# Swapping side chains on a minibinder for a Clostridium protein

The surface this binder covers is a stretch of helices bordered by loops, where aromatic and aliphatic side chains mix with charged ones. It belongs to a nucleoside 2-deoxyribosyltransferase domain-containing protein from Clostridium sp., and the binder is a helical miniprotein of 91 residues. Every structure and every effect on binding described here is computed, not measured.

Target sequence: MKIKYYGDKIEKSTRAISLCGPTPRNNKVTSWRKEALNILQNINYDGIVYVPELKDETPVFKTKDEQVSWERDCYMNSNVLLFWVPRKFPSMLGLTTNVEFGYWLKSKKCIYGRPDGAYRTHYLDWLYNLEYNKNPINSLEELLKQAVKMSKGEQL

Starting binder: MDESEYARLSEEEFIDLIKRALRAAFDEPDEEPFFFVGEILLFYFYQGGDEEGFRDLTAIFRDYEEDANSPAFFDALREALRRVEERRRRR

The two are predicted to dock like this:
């Protein structure tokens, strides 16, 4: 598995998963993406995984436009866009996630989940069902297992 | 508004709805008005939007996610929407 963080070189690949979703507002809240990487390792994912976070606390972008450009390039070069939305007010808002989900959903490469009781996810659930005829997955582990299958071209 | 109604709005209707939501957020003492804007934008970008609008709005949310009630955030959103409208007229 190749792990790519903010500022890392984006590679062309036949198998890449972008981990989309809310980022914690402060460094005291553990990112769900750390658990996601552990799960991907345990299930022997052998592709690229893009983690739109800093690897450490060292900034890598001079502007937010550079950050958005890097994220767009990751999503363009991923064959799976995994959206995990553990939104919780006020520690994990993820307002940007709504914009990204709307923009990328018709690409047909999204897979979506959120824990039960996630904050204000009703419209995400509804739109996902409209476009994909699927319900959100409520387990991060199950979401990642299905994302790996989807990355291989397997029908879920 | 019903989810199916959001899915059928025109671009002009979305922009008008976002503008009204932003005005209400400024006037209302109530809770998290910017989540309403985020939900409207979900449907707006699902129906197409424009790439410059997507980049502008994404960058604005990244800049202000920790300070969503600031006048600067509100002003940035209004300016981004004005640019979206201007680009729409040129299409």
């Amino acid at each position: 598995m190749k792990i790519k963080y903010y500022g890392d070189k984006i590679e062309k690949s036949t198998r890449a998963i972008s981990l989309c979703g809310p980022t914690p507002r402060n460094n005291k809240v553990t990112s769900w993406r750390k658990e996601a990487l552990n799960i991907l390792q345990n299930i022997n994912y052998d592709g690229i995984v893009y983690v739109p976070e800093l690897k450490d606390e060292t900034p890598v972008f001079k502007t937010k436009d550079e950050q958005v450009s890097w994220e767009r390039d990751c999503y363009m070069n991923s064959n799976v866009l995994l959206f995990w939305v553990p939104r919780k007010f006020p520690s994990m808002l993820g307002l940007t996630t709504n914009v990204e989900f709307g923009y990328w959903l018709k690409s047909k490469k999204c897979i979506y989940g959120r824990p039960d009781g996630a904050y204000r996810t009703h419209y995400l659930d509804w739109l996902y069902n409209l476009e994909y005829n699927k319900n959100p997955i409520n387990s991060l582990e199950e979401l990642l297992k299905q994302a790996v299958k989807m990355s291989k071209g397997e029908q879920l | 508004m019903d989810e199916s109604e959001y899915a059928r709005l025109s671009e002009e209707e979305f922009i008008d709805l976002i503008k009204r939501a932003l005005r209400a957020a400024f006037d209302e003492p109530d809770e998290e008005p910017f989540f309403f804007v985020g939900e409207i934008l979900l449907f707006y970008f699902y129906q197409g939007g424009d790439e410059e609008g997507f980049r502008d709005l994404t960058a604005i949310f990244r800049d202000y996610e920790e300070d969503a009630n600031s006048p600067a955030f509100f002003d940035a959103l209004r300016e981004a929407l004005r640019r979206v409208e201007e680009r729409r007229r040129r299409r």

Each trial makes one or more swaps in the reference, meaning the best design so far, and is judged against it.

## Trial 1: F35E

Phe35, on the binder's third helix, lies among the target's Arg87, Phe89, Leu93, Leu95, Tyr119 and Arg120. It becomes glutamate, and what follows for predicted binding is impairment.

Glu35 retains only Tyr119 and Arg120, and forms no salt bridge despite the nearby arginines. A small, charged side chain probably cannot cover the greasy part of this site as a ring does.

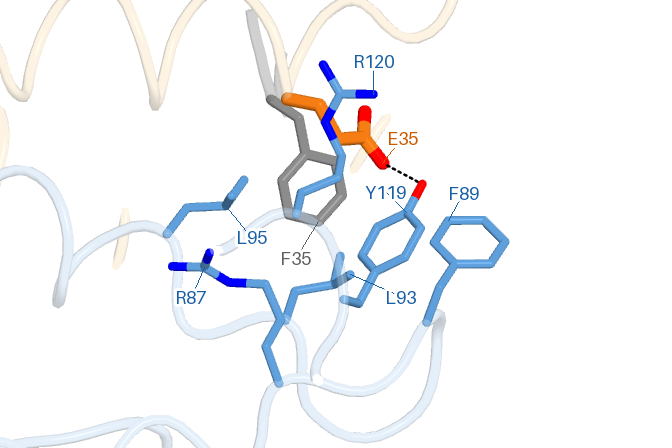
F35E beside the target's Phe89, Leu93, Leu95 and Arg120, with the old side chain gray, the new one orange and target residues blue. In every panel, a dashed line is a polar contact in that particular model; some don't hold up in repeat predictions, and the text doesn't count them.

## Trial 2: L42A

The binder's Leu42, further along the same helix, nestles against the target's Asn98, Phe101, Tyr123, Leu124 and Leu127. With alanine there, predicted binding worsens sharply.

Ala42 reaches only Asn98, and the binder's first helix also loses some contact with the target. A lone methyl group likely leaves this hydrophobic pocket unfilled.

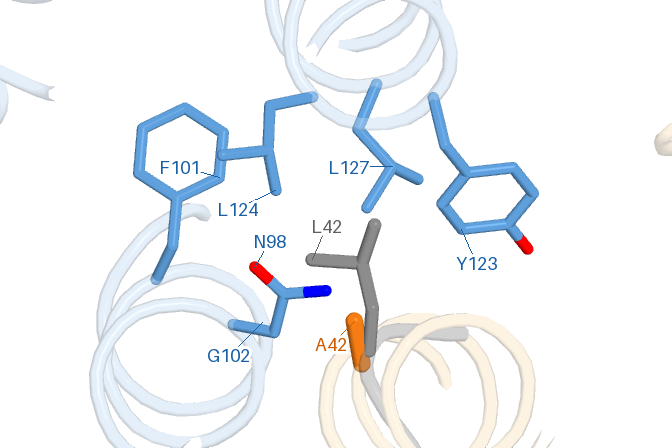
L42A with the target's Asn98, Phe101, Tyr123, Leu124 and Leu127.

## Trial 3: A7Y and F35E

Ala7, on the binder's first helix, rests on the target's Trp126, while Phe35 occupies its site among the target's loops. This pair of swaps is worth a look because it greatly impairs modelled binding.

Tyr7 keeps Trp126 and adds the target's Leu130, but Glu35 again gives up Phe89 and both leucines. The drop exceeds that for F35E alone, so tyrosine seems to add a cost, though its contacts don't show why.

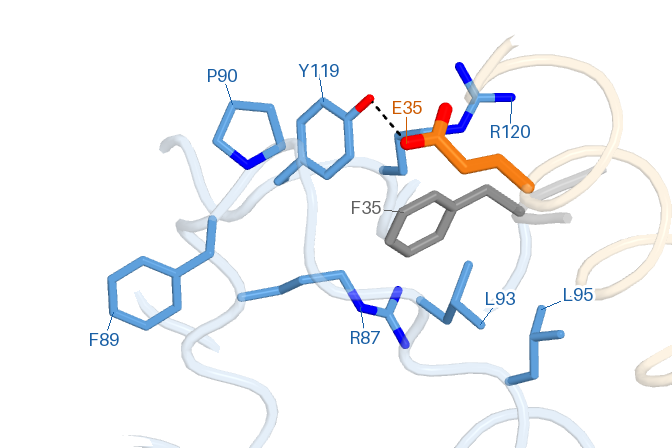
F35E with the target's Arg87, Phe89, Leu93, Leu95, Tyr119 and Arg120.

## Trial 4: D2T and F35E

The binder's Asp2 sits near the start of the chain with no lasting hold on the target, unlike the well-surrounded Phe35. Against the reference, the predicted outcome for D2T with F35E is a loss.

Thr2 is equally detached, and Glu35 touches only the target's Arg120. The result resembles F35E alone, pointing again to the missing ring.

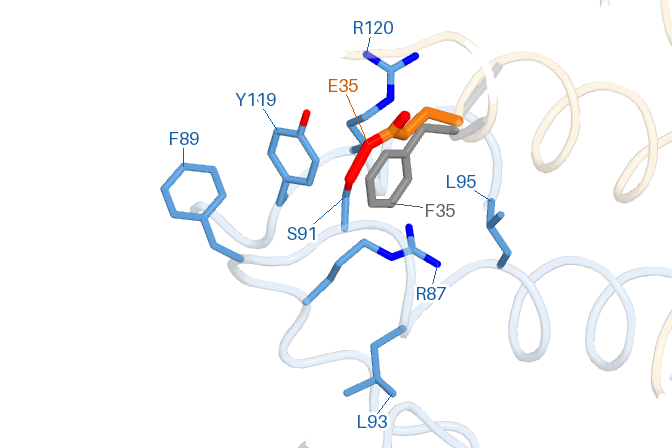
F35E among the target's Phe89, Leu93, Leu95, Tyr119 and Arg120.

## Trial 5: E32F and L42K

The binder's Glu32 only grazes the target's Tyr119, whereas Leu42 fills the pocket by Phe101 and Leu127. Swapping in phenylalanine and lysine, respectively, weakens predicted binding severely.

The binder can no longer be placed reliably, so there are no new contacts to read. Burying a charge in a hydrophobic pocket is a plausible cause, but neither swap is tested alone.

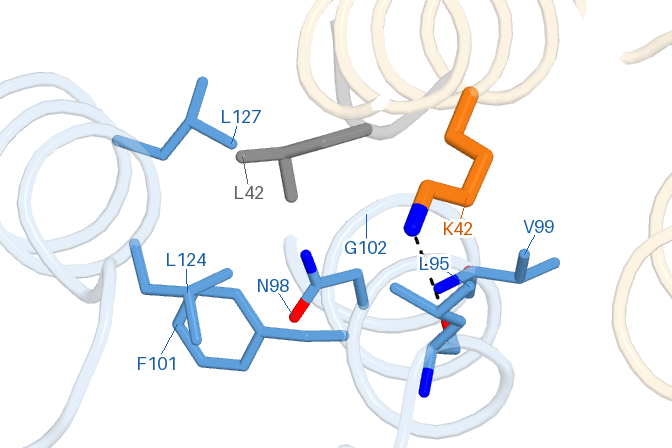
L42K with the target's Asn98, Phe101, Leu124 and Leu127.

## Trial 6: E39Q and R55F

The binder's Glu39 forms a salt bridge with the target's Arg120 and leans on Tyr123. Arg55, on the binder's fourth helix, pairs with the target's Asp65, hydrogen-bonds to Ser69 and touches Val68. Changing them to glutamine and phenylalanine brings a predicted impairment.

Gln39 keeps only Tyr123, and Phe55 lies against the target's Val68 and Arg72. Both salt bridges are gone, and either loss could account for the decline.

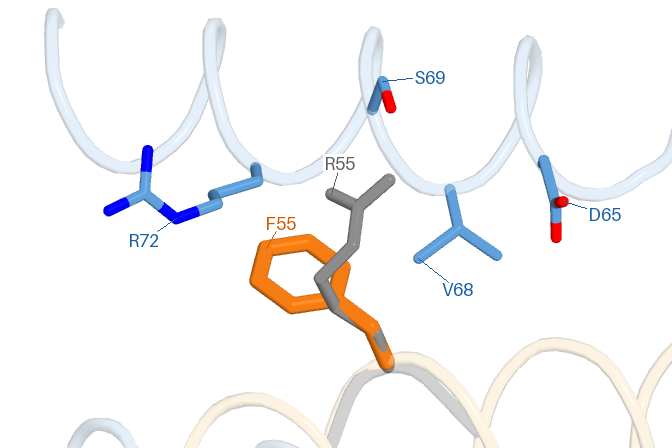
R55F with the target's Asp65, Val68, Ser69 and Arg72.

## Trial 7: G38S

Gly38, on the binder's third helix, meets the target through a backbone hydrogen bond to Asn98. With serine in its place, predicted binding improves.

Ser38 hydrogen-bonds to Asn98 and also fits against both that residue and the target's Leu95. It seems to fill a small gap while suiting a polar neighbor, and serine is usually less costly in a helix than glycine. G38S joins the reference.

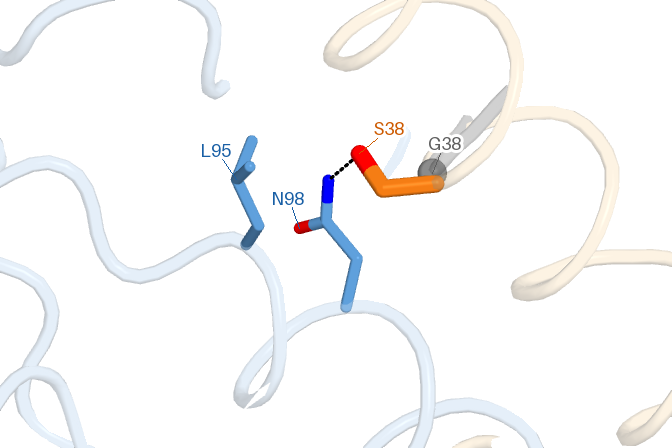
G38S beside the target's Leu95 and Asn98.

## Trial 8: F45I

The binder's Phe45 lies against the target's Val99 and Tyr103. F45I deserves a look because it badly impairs predicted binding.

Ile45 keeps both partners and even adds the target's Gly102, but its neighbors suffer. The binder's Tyr46 loses its backbone hydrogen bond to Gly102, and Leu41 loses the target's Val99. A side chain that branches close to the backbone may disturb how this helix sits, even though it is still hydrophobic.

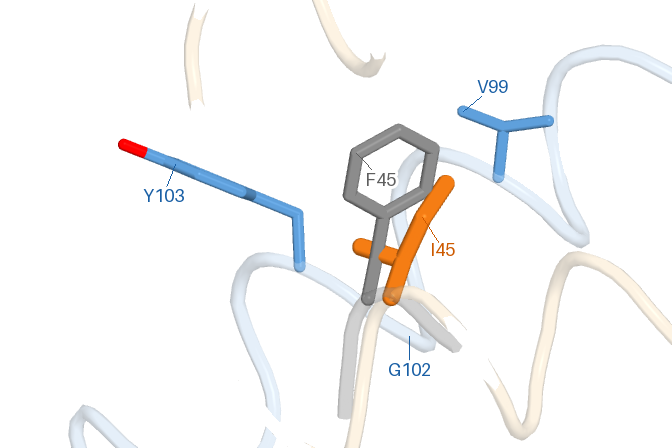
F45I with the target's Val99, Gly102 and Tyr103.

## Trial 9: L41K and A68M

The binder's Leu41 touches the target's Val99, and its Ala68, in a loop, only brushes the target's Leu95. Compared with the reference, the computed outcome for L41K with A68M is a heavy loss.

No trustworthy arrangement of the complex emerges. Lysine could be unwelcome against valine or could unsettle the binder's own core, but the methionine may share the blame.

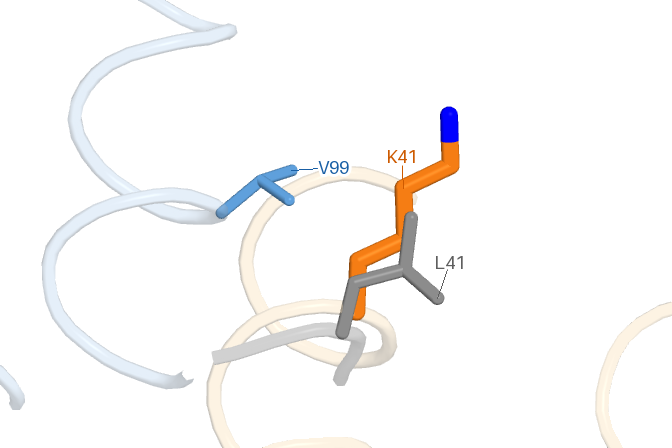
L41K beside the target's Val99.

## Trial 10: F34Y and L42I

The binder's Phe34 makes glancing contact with the target's Leu95, and Leu42 sits in its hydrophobic pocket. Tyrosine and isoleucine at these positions leave predicted binding essentially as it is.

Tyr34 stays marginal, while Ile42 holds the target's Asn98 and Leu124 but not Phe101, Tyr123 or Leu127. Keeping leucine's size and greasiness may be enough, although Tyr34 or small gains elsewhere could mask a cost. Neither swap is kept.

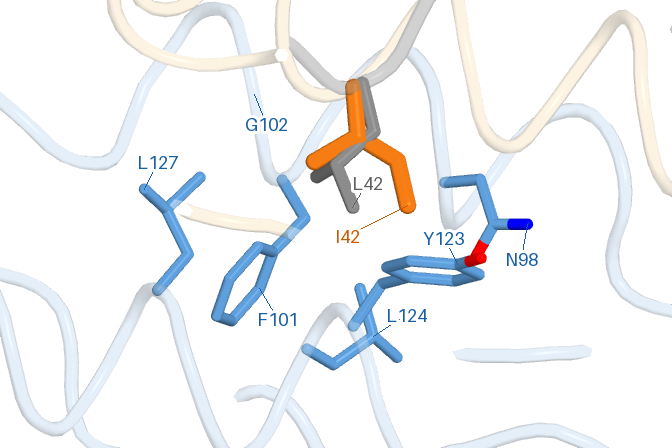
L42I with the target's Asn98, Phe101, Tyr123, Leu124 and Leu127.

## Trial 11: F43Y and F54R

The binder's Phe43 contacts the target's Tyr123, Trp126 and Leu127, and its Phe54 covers the target's Val99, Glu100 and Tyr103. They become tyrosine and arginine, and what follows is a large predicted impairment.

Tyr43 preserves the old contacts. Arg54 keeps only Tyr103 and brings a positive charge close to the target's Arg72. Repulsion and lost packing make F54R the likelier cause, though it is not isolated.

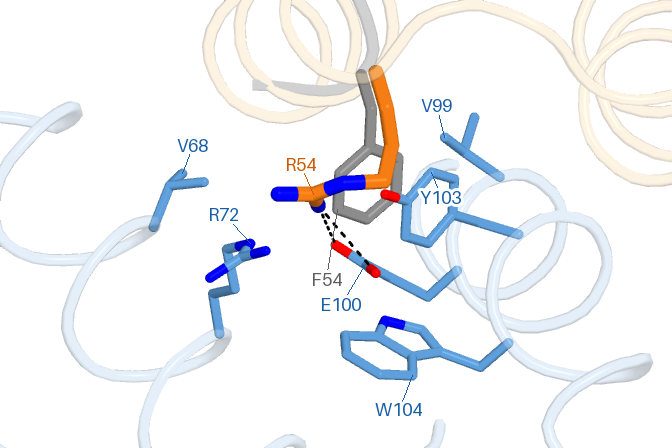
F54R with the target's Arg72, Val99, Glu100 and Tyr103.

## Trial 12: E3P and E51P

The binder's Glu3 hydrogen-bonds to the target's His122 and rests against it, Tyr123 and Trp126. The binder's Glu51 forms a salt bridge with the target's Arg72 and a hydrogen bond with Tyr103. With proline at both positions, modelled binding improves.

Pro3 lies on Tyr123 and Trp126, while Pro51 has no stable partner. Losing polar bonds does not explain a gain. Both positions are near the start of a helix, where proline often fits well and may stiffen the backbone. The two swaps are carried forward, with the credit undivided.

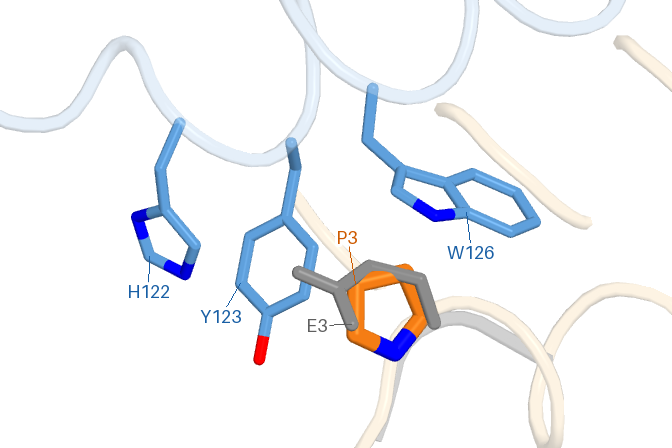
E3P with the target's His122, Tyr123 and Trp126.

## Trial 13: E39Y and Y46E

The binder's Glu39 pairs with the target's Arg120. Its Tyr46 spreads across the target's Gly102, Leu105, Lys106, Leu127, Leu130 and Glu131, hydrogen-bonding to Gly102, Lys106 and Glu131. E39Y with Y46E merits attention because it strongly impairs predicted binding.

Tyr39 trades the salt bridge for packing and a hydrogen bond to Arg120's backbone. Glu46 keeps the backbone bond to Gly102, but loses Leu105, Lys106 and Leu130 and sets its negative charge beside Glu131. That mismatch looks costly, though either swap may contribute.

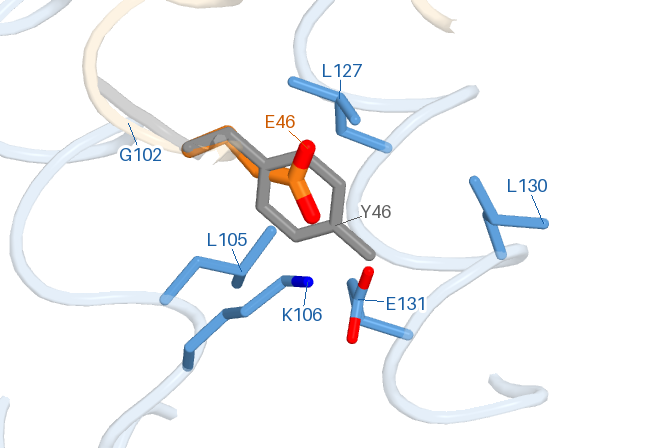
Y46E with the target's Gly102, Leu105, Lys106, Leu127, Leu130 and Glu131.

## Trial 14: T58V and D67T

On the binder's fourth helix, Thr58 touches the target's Thr96 and Val99, while Asp67 only skims the target's Arg25. Against the reference, the predicted outcome for T58V with D67T is a gain.

Val58 contacts the target's Val68 and Thr96, and Thr67 has no persistent partner. Elsewhere, the binder's Glu32 settles against the target's Phe89 and Tyr119, and its Phe34 against Leu95. Replacing a hydroxyl with a methyl may suit the largely nonpolar spot at position 58, but the effects can't be separated. Both swaps enter the reference.

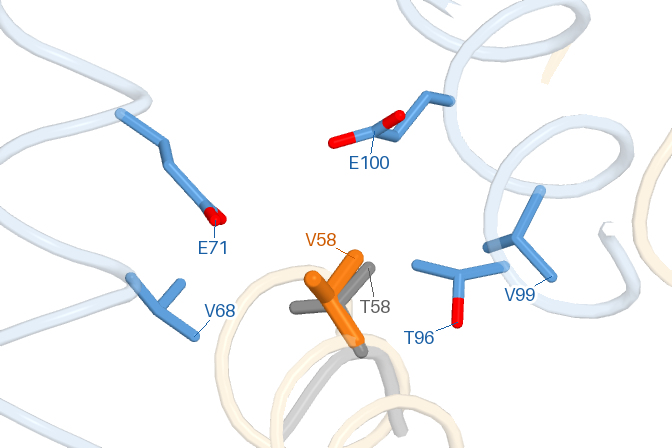
T58V with the target's Val68, Thr96 and Val99.

## Trial 15: L42A

In the updated reference, the binder's Leu42 still contacts the target's Asn98, Phe101, Tyr123, Leu124 and Leu127. Trimming it to alanine weakens predicted binding.

Ala42 makes only faint contacts, and the binder's Ser38 no longer fits against Asn98. The penalty is milder than in trial 2, perhaps because the rest of the interface now compensates in part.

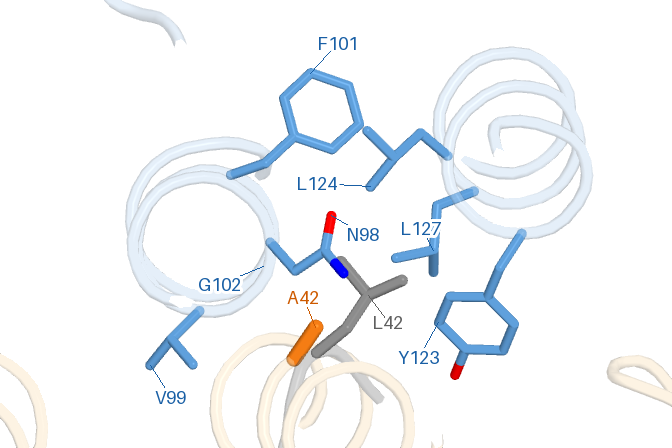
L42A among the target's Asn98, Val99, Phe101, Tyr123, Leu124 and Leu127.

## Trial 16: L42A and G49P

Here the binder's pocket-filling Leu42 changes together with Gly49, a binder loop residue with no regular target contact. What follows for predicted binding is impairment.

Pro49 stays clear of the target, and Ala42 again only brushes the pocket. The result resembles L42A alone, suggesting that proline in this loop does little to offset the cavity.

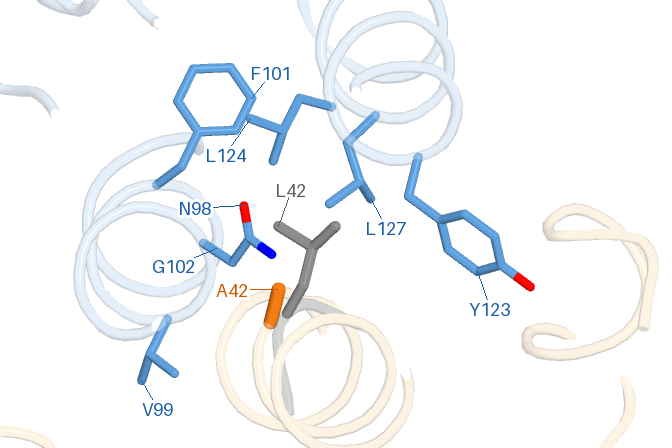
L42A with the target's Asn98, Val99, Gly102 and Leu127.

## What the target wants from a binder

The best design is the reference from trial 14. It carries E3P, G38S, E51P, T58V and D67T, and is predicted to bind far better than the start, with a confidently modelled interface.

Final binder: MDPSEYARLSEEEFIDLIKRALRAAFDEPDEEPFFFVSEILLFYFYQGGDPEGFRDLVAIFRDYEETANSPAFFDALREALRRVEERRRRR

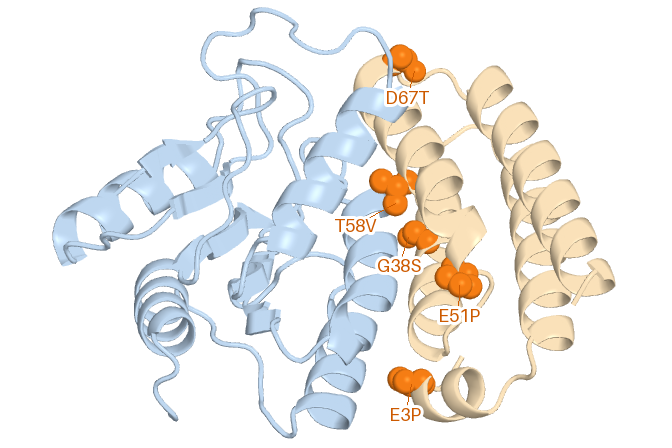
The whole final complex, with the target pale blue, the binder pale orange and side chains that differ from the start as orange spheres.

The predictions favor an interface carried by the binder's third helix. They prefer phenylalanine to glutamate at position 35, against the target's Phe89, Leu93 and Leu95, and phenylalanine to isoleucine at 45, against Val99 and Tyr103. Position 42 calls for a leucine-sized hydrophobic side chain, and 38 for a small polar one, serine, beside the target's Asn98.

Evidence from paired swaps is less certain. It favors keeping the binder's Leu41, Tyr46 and Phe54, along with the salt bridges from its Glu39 and Arg55 to the target's Arg120 and Asp65. It also supports prolines at binder positions 3 and 51 together, and valine at 58 with threonine at 67.

The changes to avoid, by these predictions, are shrinking the binder's Leu42, putting charges in place of its hydrophobic anchors, and setting like charges beside the target's Arg72 or Glu131.